User: The target is adenosylmethionine decarboxylase from the TACK group.

Target sequence: MSSEIRPKETQVIAELYDVAEKDFLDSPELMKKLLQDAADKSGVKVLHIHVHEFEPYGVSGFLMTDKGYVAIHTWPEHSYATINIVSFSEPSWSWDMYKIMVKFLKPGQQSAVEIKSGLDFR

Starting minibinder: MDEFIEAVRRTDRPSAVLLAFVEDLAERSGSDEEYDDEIWRLFREYEALQAERAAALGIRFFGQ

Predicted starting complex, target first:
């Protein structure tokens, strides 16, 4: 029986531009609901949601689940957000959650990359 | 905070450490404001450590 080396974490890093759903970018309550709804669509157990509100604009949202973690940081004055999604279970979950987030936020343009990290090959 | 940083740096599962600290914080927080301040610091620090890791991966790519 051979042991194959695999990443401990798979991360999707994205930038969202021209976000049409601007209210989510500056409302802690709407961001909490977005994160909860995204987790529900993904079928994961929500362990923790936290949204930090900035002055004068913007929020940072964090969702911890049994499959992974989501962070979103917003600049509503620029209709811009960054998303970091880390799967510590199935690598595909990062992309599944990303697609759900995009459906909620409706960016005009997006850019996303995948990074494998942890104790995978350095 | 130093305990958290050391744990994240020493492990092959940084996200598992984050989960453990978040669960411990949620269990022992005395007020909503104290919880909000501490959880925010944990997430910020975790992201900083993950950025450090990503930079190391990028250095490896650029150094080929």
């Amino acid at each position: 029986m051979s042991s194959e080396i695999r990443p401990k974490e798979t991360q999707v890093i994205a930038e969202l531009y021209d976000v049409a759903e601007k209210d989510f970018l500056d409302s802690p309550e709407l961001m909490k609901k977005l994160l909860q709804d995204a987790a529900d669509k993904s079928g994961v157990k929500v362990l923790h949601i936290h949204v930090h509100e900035f002055e004068p604009y913007g929020v940072s949202g964090f969702l911890m689940t049994d499959k992974g973690y989501v962070a979103i940081h917003t600049w509503p004055e620029h209709s811009y957000a960054t998303i970091n999604i880390v799967s510590f279970s199935e690598p595909s979950w990062s992309w599944d959650m990303y697609k759900i987030m995009v459906k909620f936020l409706k960016p005009g343009q997006q850019s996303a990359v995948e990074i494998k990290s942890g104790l995978d090959f350095r | 905070m130093d305990e958290f940083i050391e744990a994240v740096r020493r492990t092959d599962r940084p996200s598992a450490v984050l989960l453990a600290f978040v669960e411990d914080l949620a269990e022992r927080s005395g007020s909503d404001e104290e919880y909000d301040d501490e959880i925010w610091r944990l997430f910020r620090e975790y992201e900083a450590l993950q950025a450090e890791r990503a930079a190391a991966l990028g250095i490896r790519f650029f150094g080929q």

Advisor: All structures and binding outcomes here are computed predictions, not measurements.

User: Binder W40 packs against target H52, F54, S60 and F62, while binder E47 hydrogen-bonds to target H73 and N84. Would W40->T with E47->A hurt binding?

Advisor: Yes, it's predicted to hurt, and no reliable pose emerges. Losing the large ring, the carboxylate or both could be responsible.

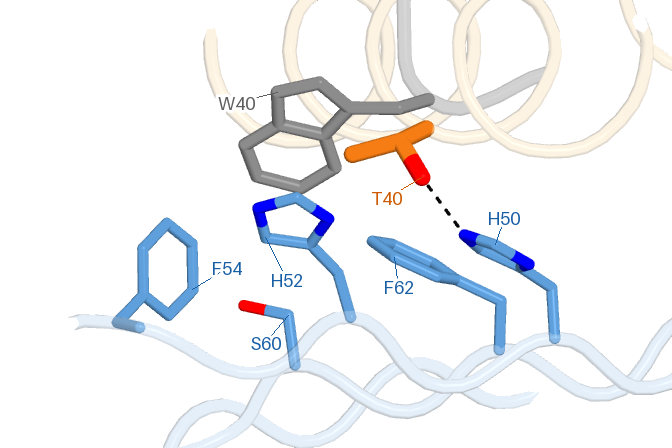
W40->T near target H52, F54 and F62, with the old side chain gray, the new orange and target residues blue. Each close-up shows one of several predicted models, with close polar atoms joined by dashes; the text counts only contacts that most of the models share.

User: Binder F43 rests on target F62. Claim: the F43->I candidate and the starting design bind about equally. True or false?

Advisor: False; predicted binding is worse, with no dependable pose. Branched isoleucine probably cannot reproduce the flat ring's packing.

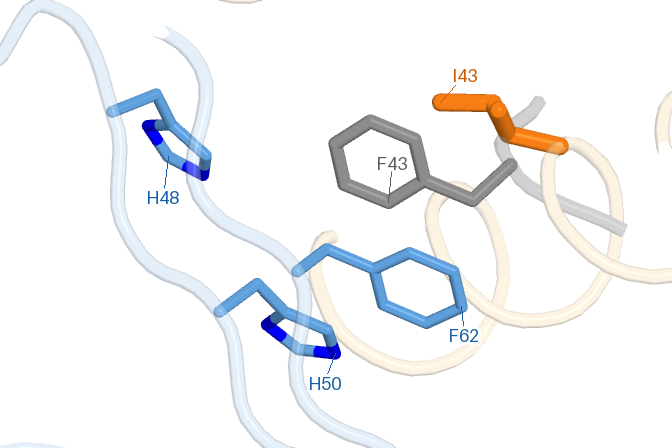
F43->I overlaid on the earlier pose, near target H48, H50 and F62.

User: Binder R53 grazes target S117, and binder R60 has no stable contact. Is binding preserved with R53->L and R60->N?

Advisor: No, it's predicted to fall, and the pose is uncertain. Those sparse contacts don't explain why.

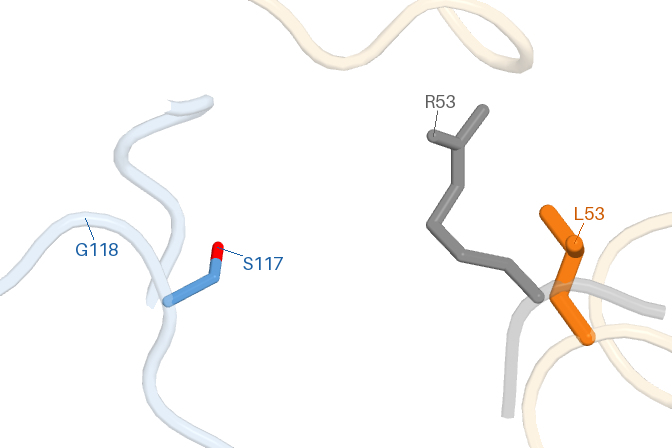
R53->L near target S117 and G118.

User: Binder R13 brushes target K8 and E9 from a loop. Is R13->A likely to be harmful?

Advisor: No, it's predicted to be neutral. Alanine brushes the same residues, suggesting the long side chain adds little here. The starting design remains the current lead.

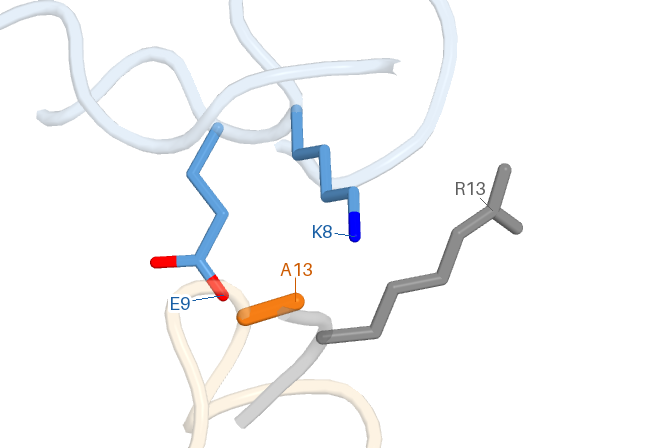
R13->A near target K8 and E9.

User: I'm considering ordering E47->S, which replaces the binder's link to target H73 and N84. Does it bind better or worse?

Advisor: Worse; modelled binding drops, without a convincing pose. Serine is probably too short to keep those hydrogen bonds.

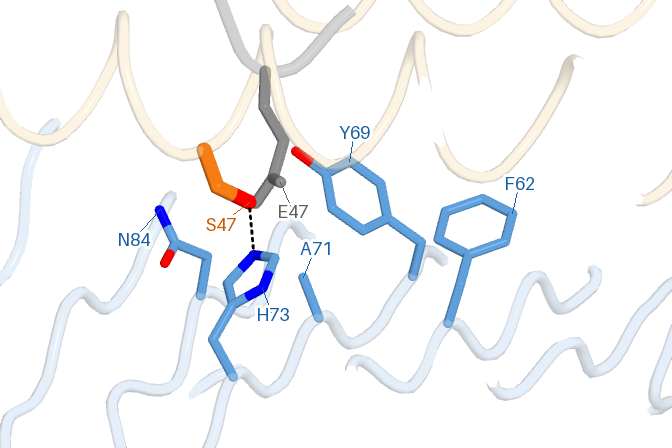
E47->S near target Y69, H73 and N84.

User: Binder L19 touches target L47 and M64, and binder Y35 hydrogen-bonds to target H48. Would L19->Q and Y35->K, together with E47->R, hurt?

Advisor: Yes, it's predicted to hurt, leaving the pose unresolved. Every candidate lacking E47 fares worse, making that replacement a suspect, though it isn't isolated here.

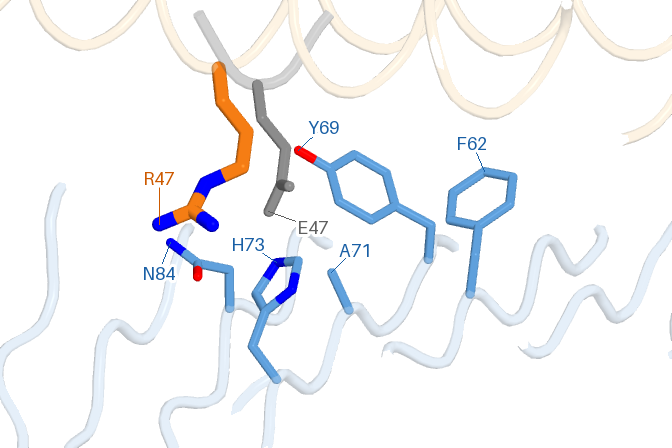
E47->R near target Y69, H73 and N84.

User: In the binder's second helix, A16 lacks a steady partner and L19 meets target L47 and M64. Claim: A16->Q with L19->K leaves binding about equal. True or false?

Advisor: False; predicted binding is far better, and this becomes the current lead. The pose shifts, and both new residues reach target F88, while lysine keeps the L47 and M64 contacts. Their longer side chains plausibly cover more of this hydrophobic patch, but neither earns sole credit.

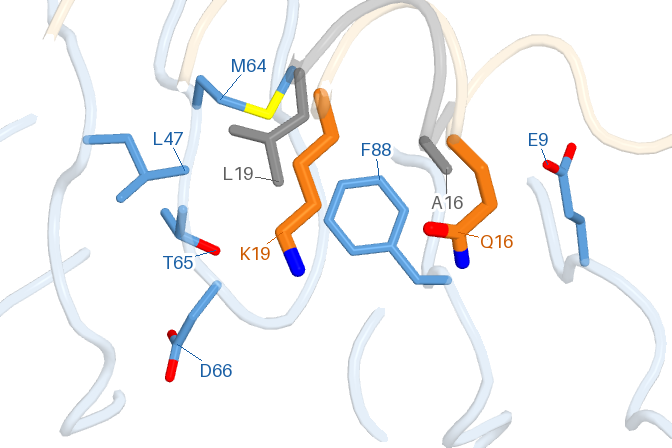
L19->K and A16->Q near target L47, M64 and F88.

User: Binder R13 now hydrogen-bonds to the target backbone at P7 and L119, binder E23 touches target L47, and binder F62 has no regular partner. Is binding preserved with R13->H, E23->D and F62->Y?

Advisor: No, it's predicted to fall sharply. Histidine keeps the bond to target P7 but loses L119, aspartate bonds to target H48, and tyrosine stays unengaged. Shorter reach at 13 or 23 may be the cost.

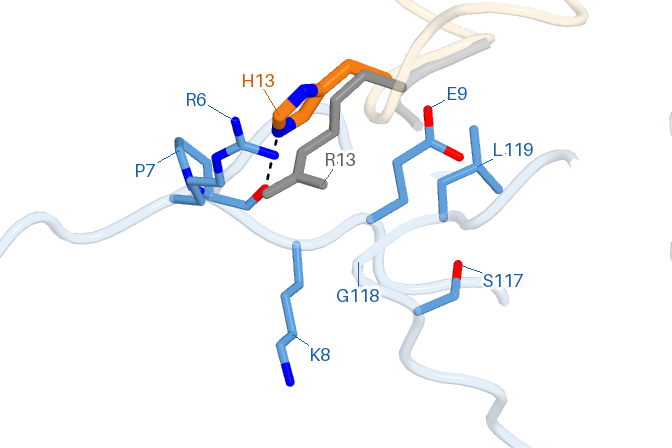
R13->H near target R6, P7 and L119.

User: Binder K19 lies against target L47, M64 and F88, and binder F43 against target F62 and A71. Is K19->R with F43->H likely to be harmful?

Advisor: Yes, harm is expected. Arginine keeps lysine's partners, histidine touches target F62 and bonds to target Y69, and the pose shifts. Binder D12 loses its salt bridge to target R6. A more polar ring may suit position 43 poorly, though either replacement could be responsible.

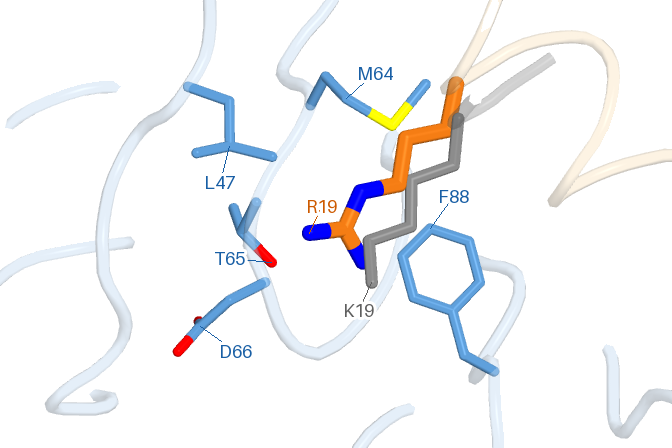
K19->R near target L47, M64 and F88.

User: Neither F62 nor Q64 in the binder's tail holds a steady contact. If I order F62->Y with Q64->Y, should I expect better or worse binding?

Advisor: Worse; computed binding drops. Binder Y62 only skims target E15, Y80 and T82, and binder Y64 skims target H73, apparently too little to offset contacts lost as the pose moves.

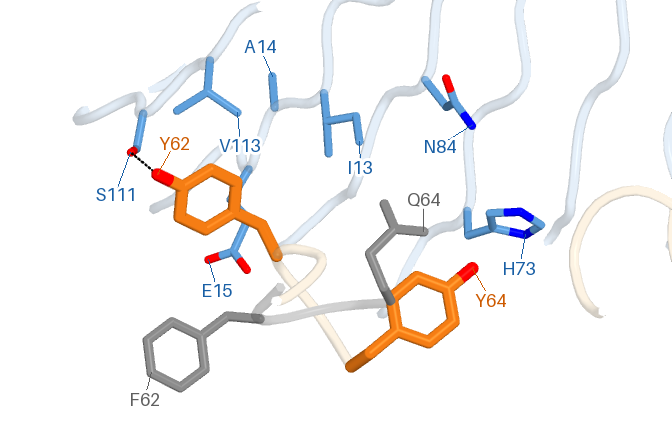
F62->Y and Q64->Y near target E15 and H73.

User: Binder R13 bonds to the target backbone, and binder F61 leans on target V113. Would R13->N with F61->R hurt?

Advisor: Yes, it's predicted to hurt. Asparagine merely grazes target E9, and arginine target N84. Lost backbone bonds and lost hydrophobic packing could both matter.

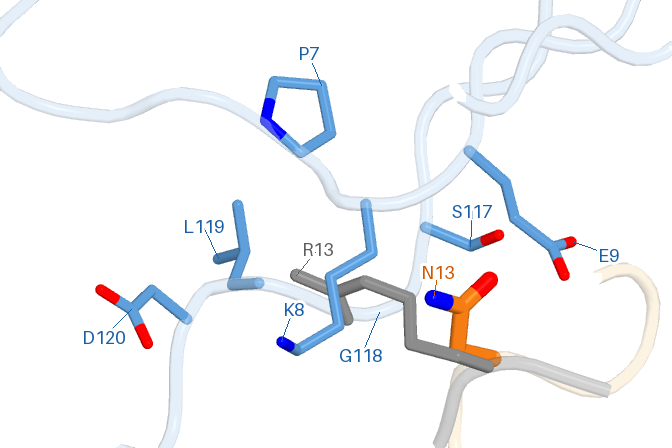
R13->N near target P7, E9 and L119.

User: Binder I39 contacts target H48 and F62, while the binder's own F62 and Q64 remain unengaged. Claim: a candidate with I39->V, F62->I and Q64->R binds about as well as the current lead. True or false?

Advisor: False; it's predicted to bind better and becomes the current lead. In a shifted pose, valine keeps the same partners. Isoleucine packs against target W75 and T82, and its backbone bonds to T82. Arginine lies against target F54, H73 and W75 and bonds to the backbone of Y57 and T74. Together they seem to anchor the tail.

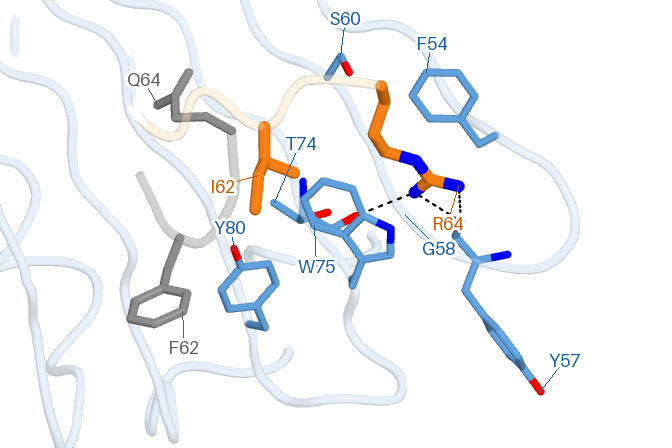
Q64->R and F62->I near target F54, Y57, T74 and W75, with the old binder overlaid on the new pose.

User: Binder D12 forms a salt bridge with target K8, and binder Y35 rests on target H48. Is binding preserved with D12->E and Y35->R?

Advisor: No, predicted binding is reduced. Glutamate keeps the bridge, while arginine hardly meets target H48. Indirect losses may matter, including binder R60's salt bridge to target E15.

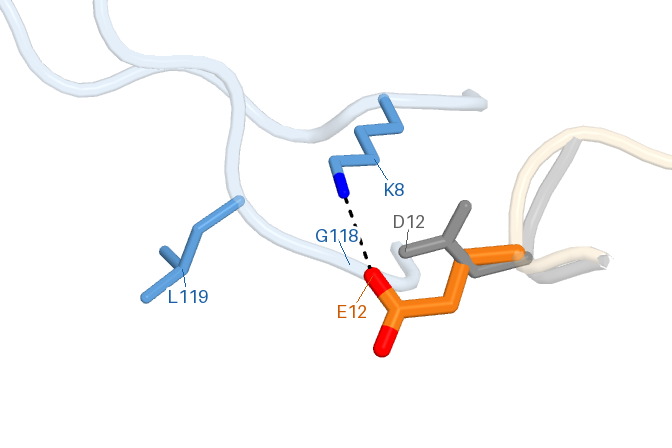
D12->E near target K8, G118 and L119.

User: Is Y35->K alone, at that same contact with target H48, likely to be harmful?

Advisor: No, it's modelled as neutral, so the current lead stays. Lysine also scarcely reaches H48, suggesting this packing is dispensable and doesn't explain the previous drop.

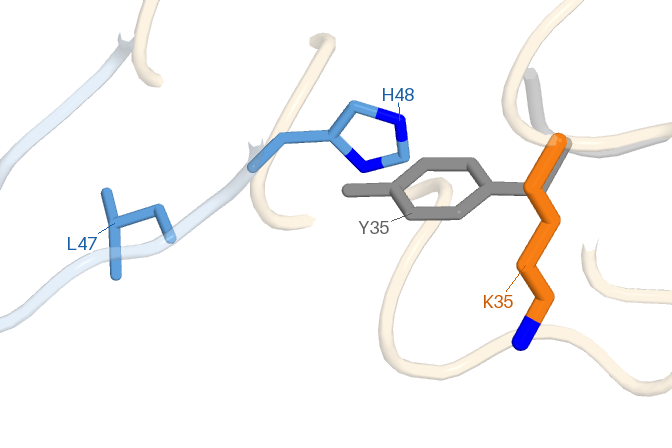
Y35->K near target L47 and H48.

User: Binder R64 sits against target F54, H73 and W75. I'm weighing an order for R64->Q. Better or worse?

Advisor: Far worse, by prediction. Glutamine makes no lasting contact. This isolates arginine's importance: its long side chain and flat, charged tip probably suit both the aromatic rings and nearby backbone oxygens.

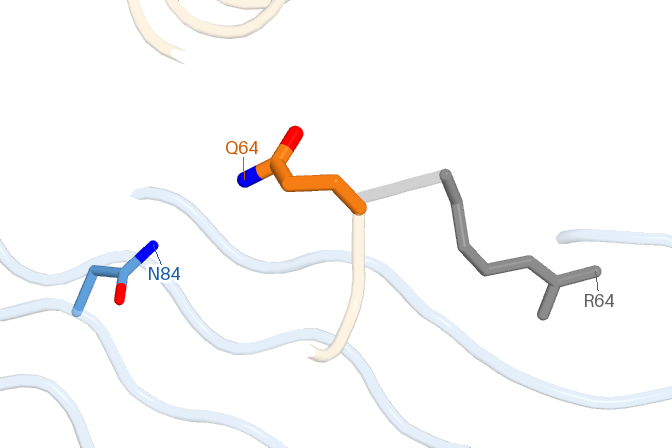
R64->Q near target N84, with the old binder overlaid on the new pose.

User: Binder G63 lightly touches target H73 and W75. Would G63->I hurt?

Advisor: No, it's actually predicted to help, and it joins the current lead. Isoleucine packs against target H73 and may also make the tail less flexible.

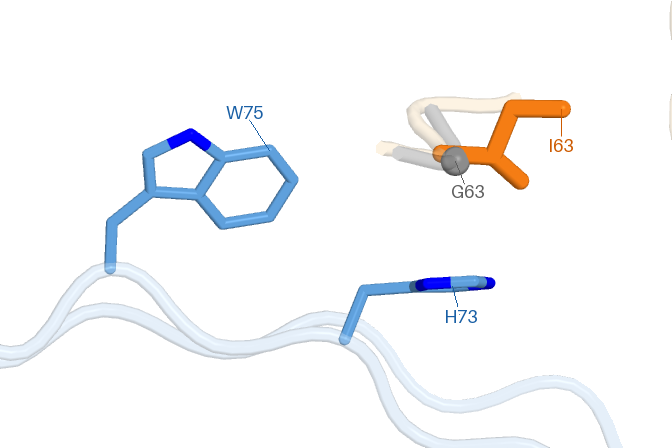
G63->I near target H73 and W75.

User: Binder R13 sits against the like-charged target K8. Binder W40 contacts target H50, H52, F54 and S60, hydrogen-bonding to H52. Claim: R13->A with W40->Y leaves binding about equal. True or false?

Advisor: False; predicted binding improves, and both replacements are kept. Alanine packs against target K8 and E9. Tyrosine retains target H50 and the H52 bond, trading F54 and S60 for target F62. Less charge repulsion or a better ring fit could explain it; R13->A alone is neutral in the starting design, but its surroundings differ there.

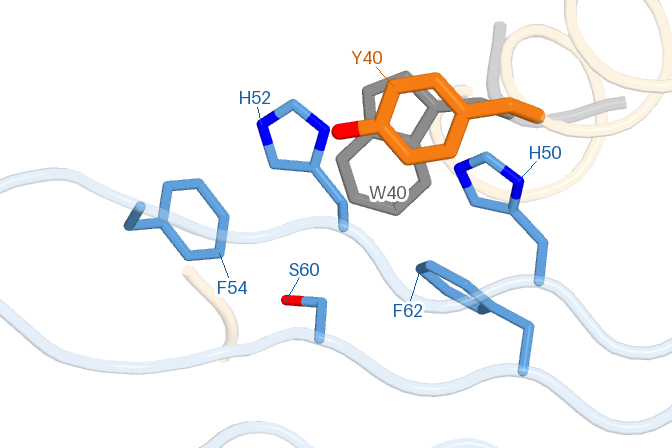
W40->Y near target H50, H52 and F62.

User: Which design is best overall, and what does this target want?

Advisor: The current lead, predicted to bind far better than the start, carries R13->A, A16->Q, L19->K, I39->V, W40->Y, F62->I, G63->I and Q64->R.

Final sequence: MDEFIEAVRRTDAPSQVLKAFVEDLAERSGSDEEYDDEVYRLFREYEALQAERAAALGIRFIIR

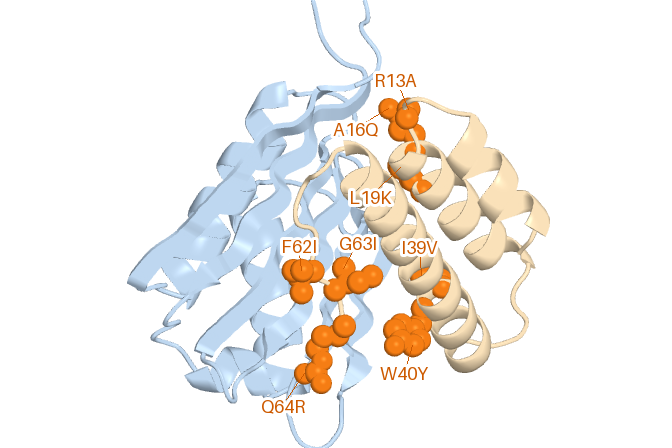
The final complex, with the target pale blue, the binder pale orange and changed side chains as orange spheres.

The predictions favor two helices and an anchored tail covering the target's strands. In the binder's third helix, they favor aromatic rings at 40 and 43 against target H50 and F62, and glutamate at 47 bonding to target Y69, H73 and N84. In its second helix, they favor the long side chains of Q16 and K19 together around target F88. In its tail, they favor isoleucine at 63 and especially arginine at 64 near target H73, alongside isoleucine at 62 against target W75.

Binder positions 13 and 35 can tolerate alanine and lysine, respectively. The predictions argue against shortening E47, exchanging the F43 ring for isoleucine, or giving up R64 for glutamine.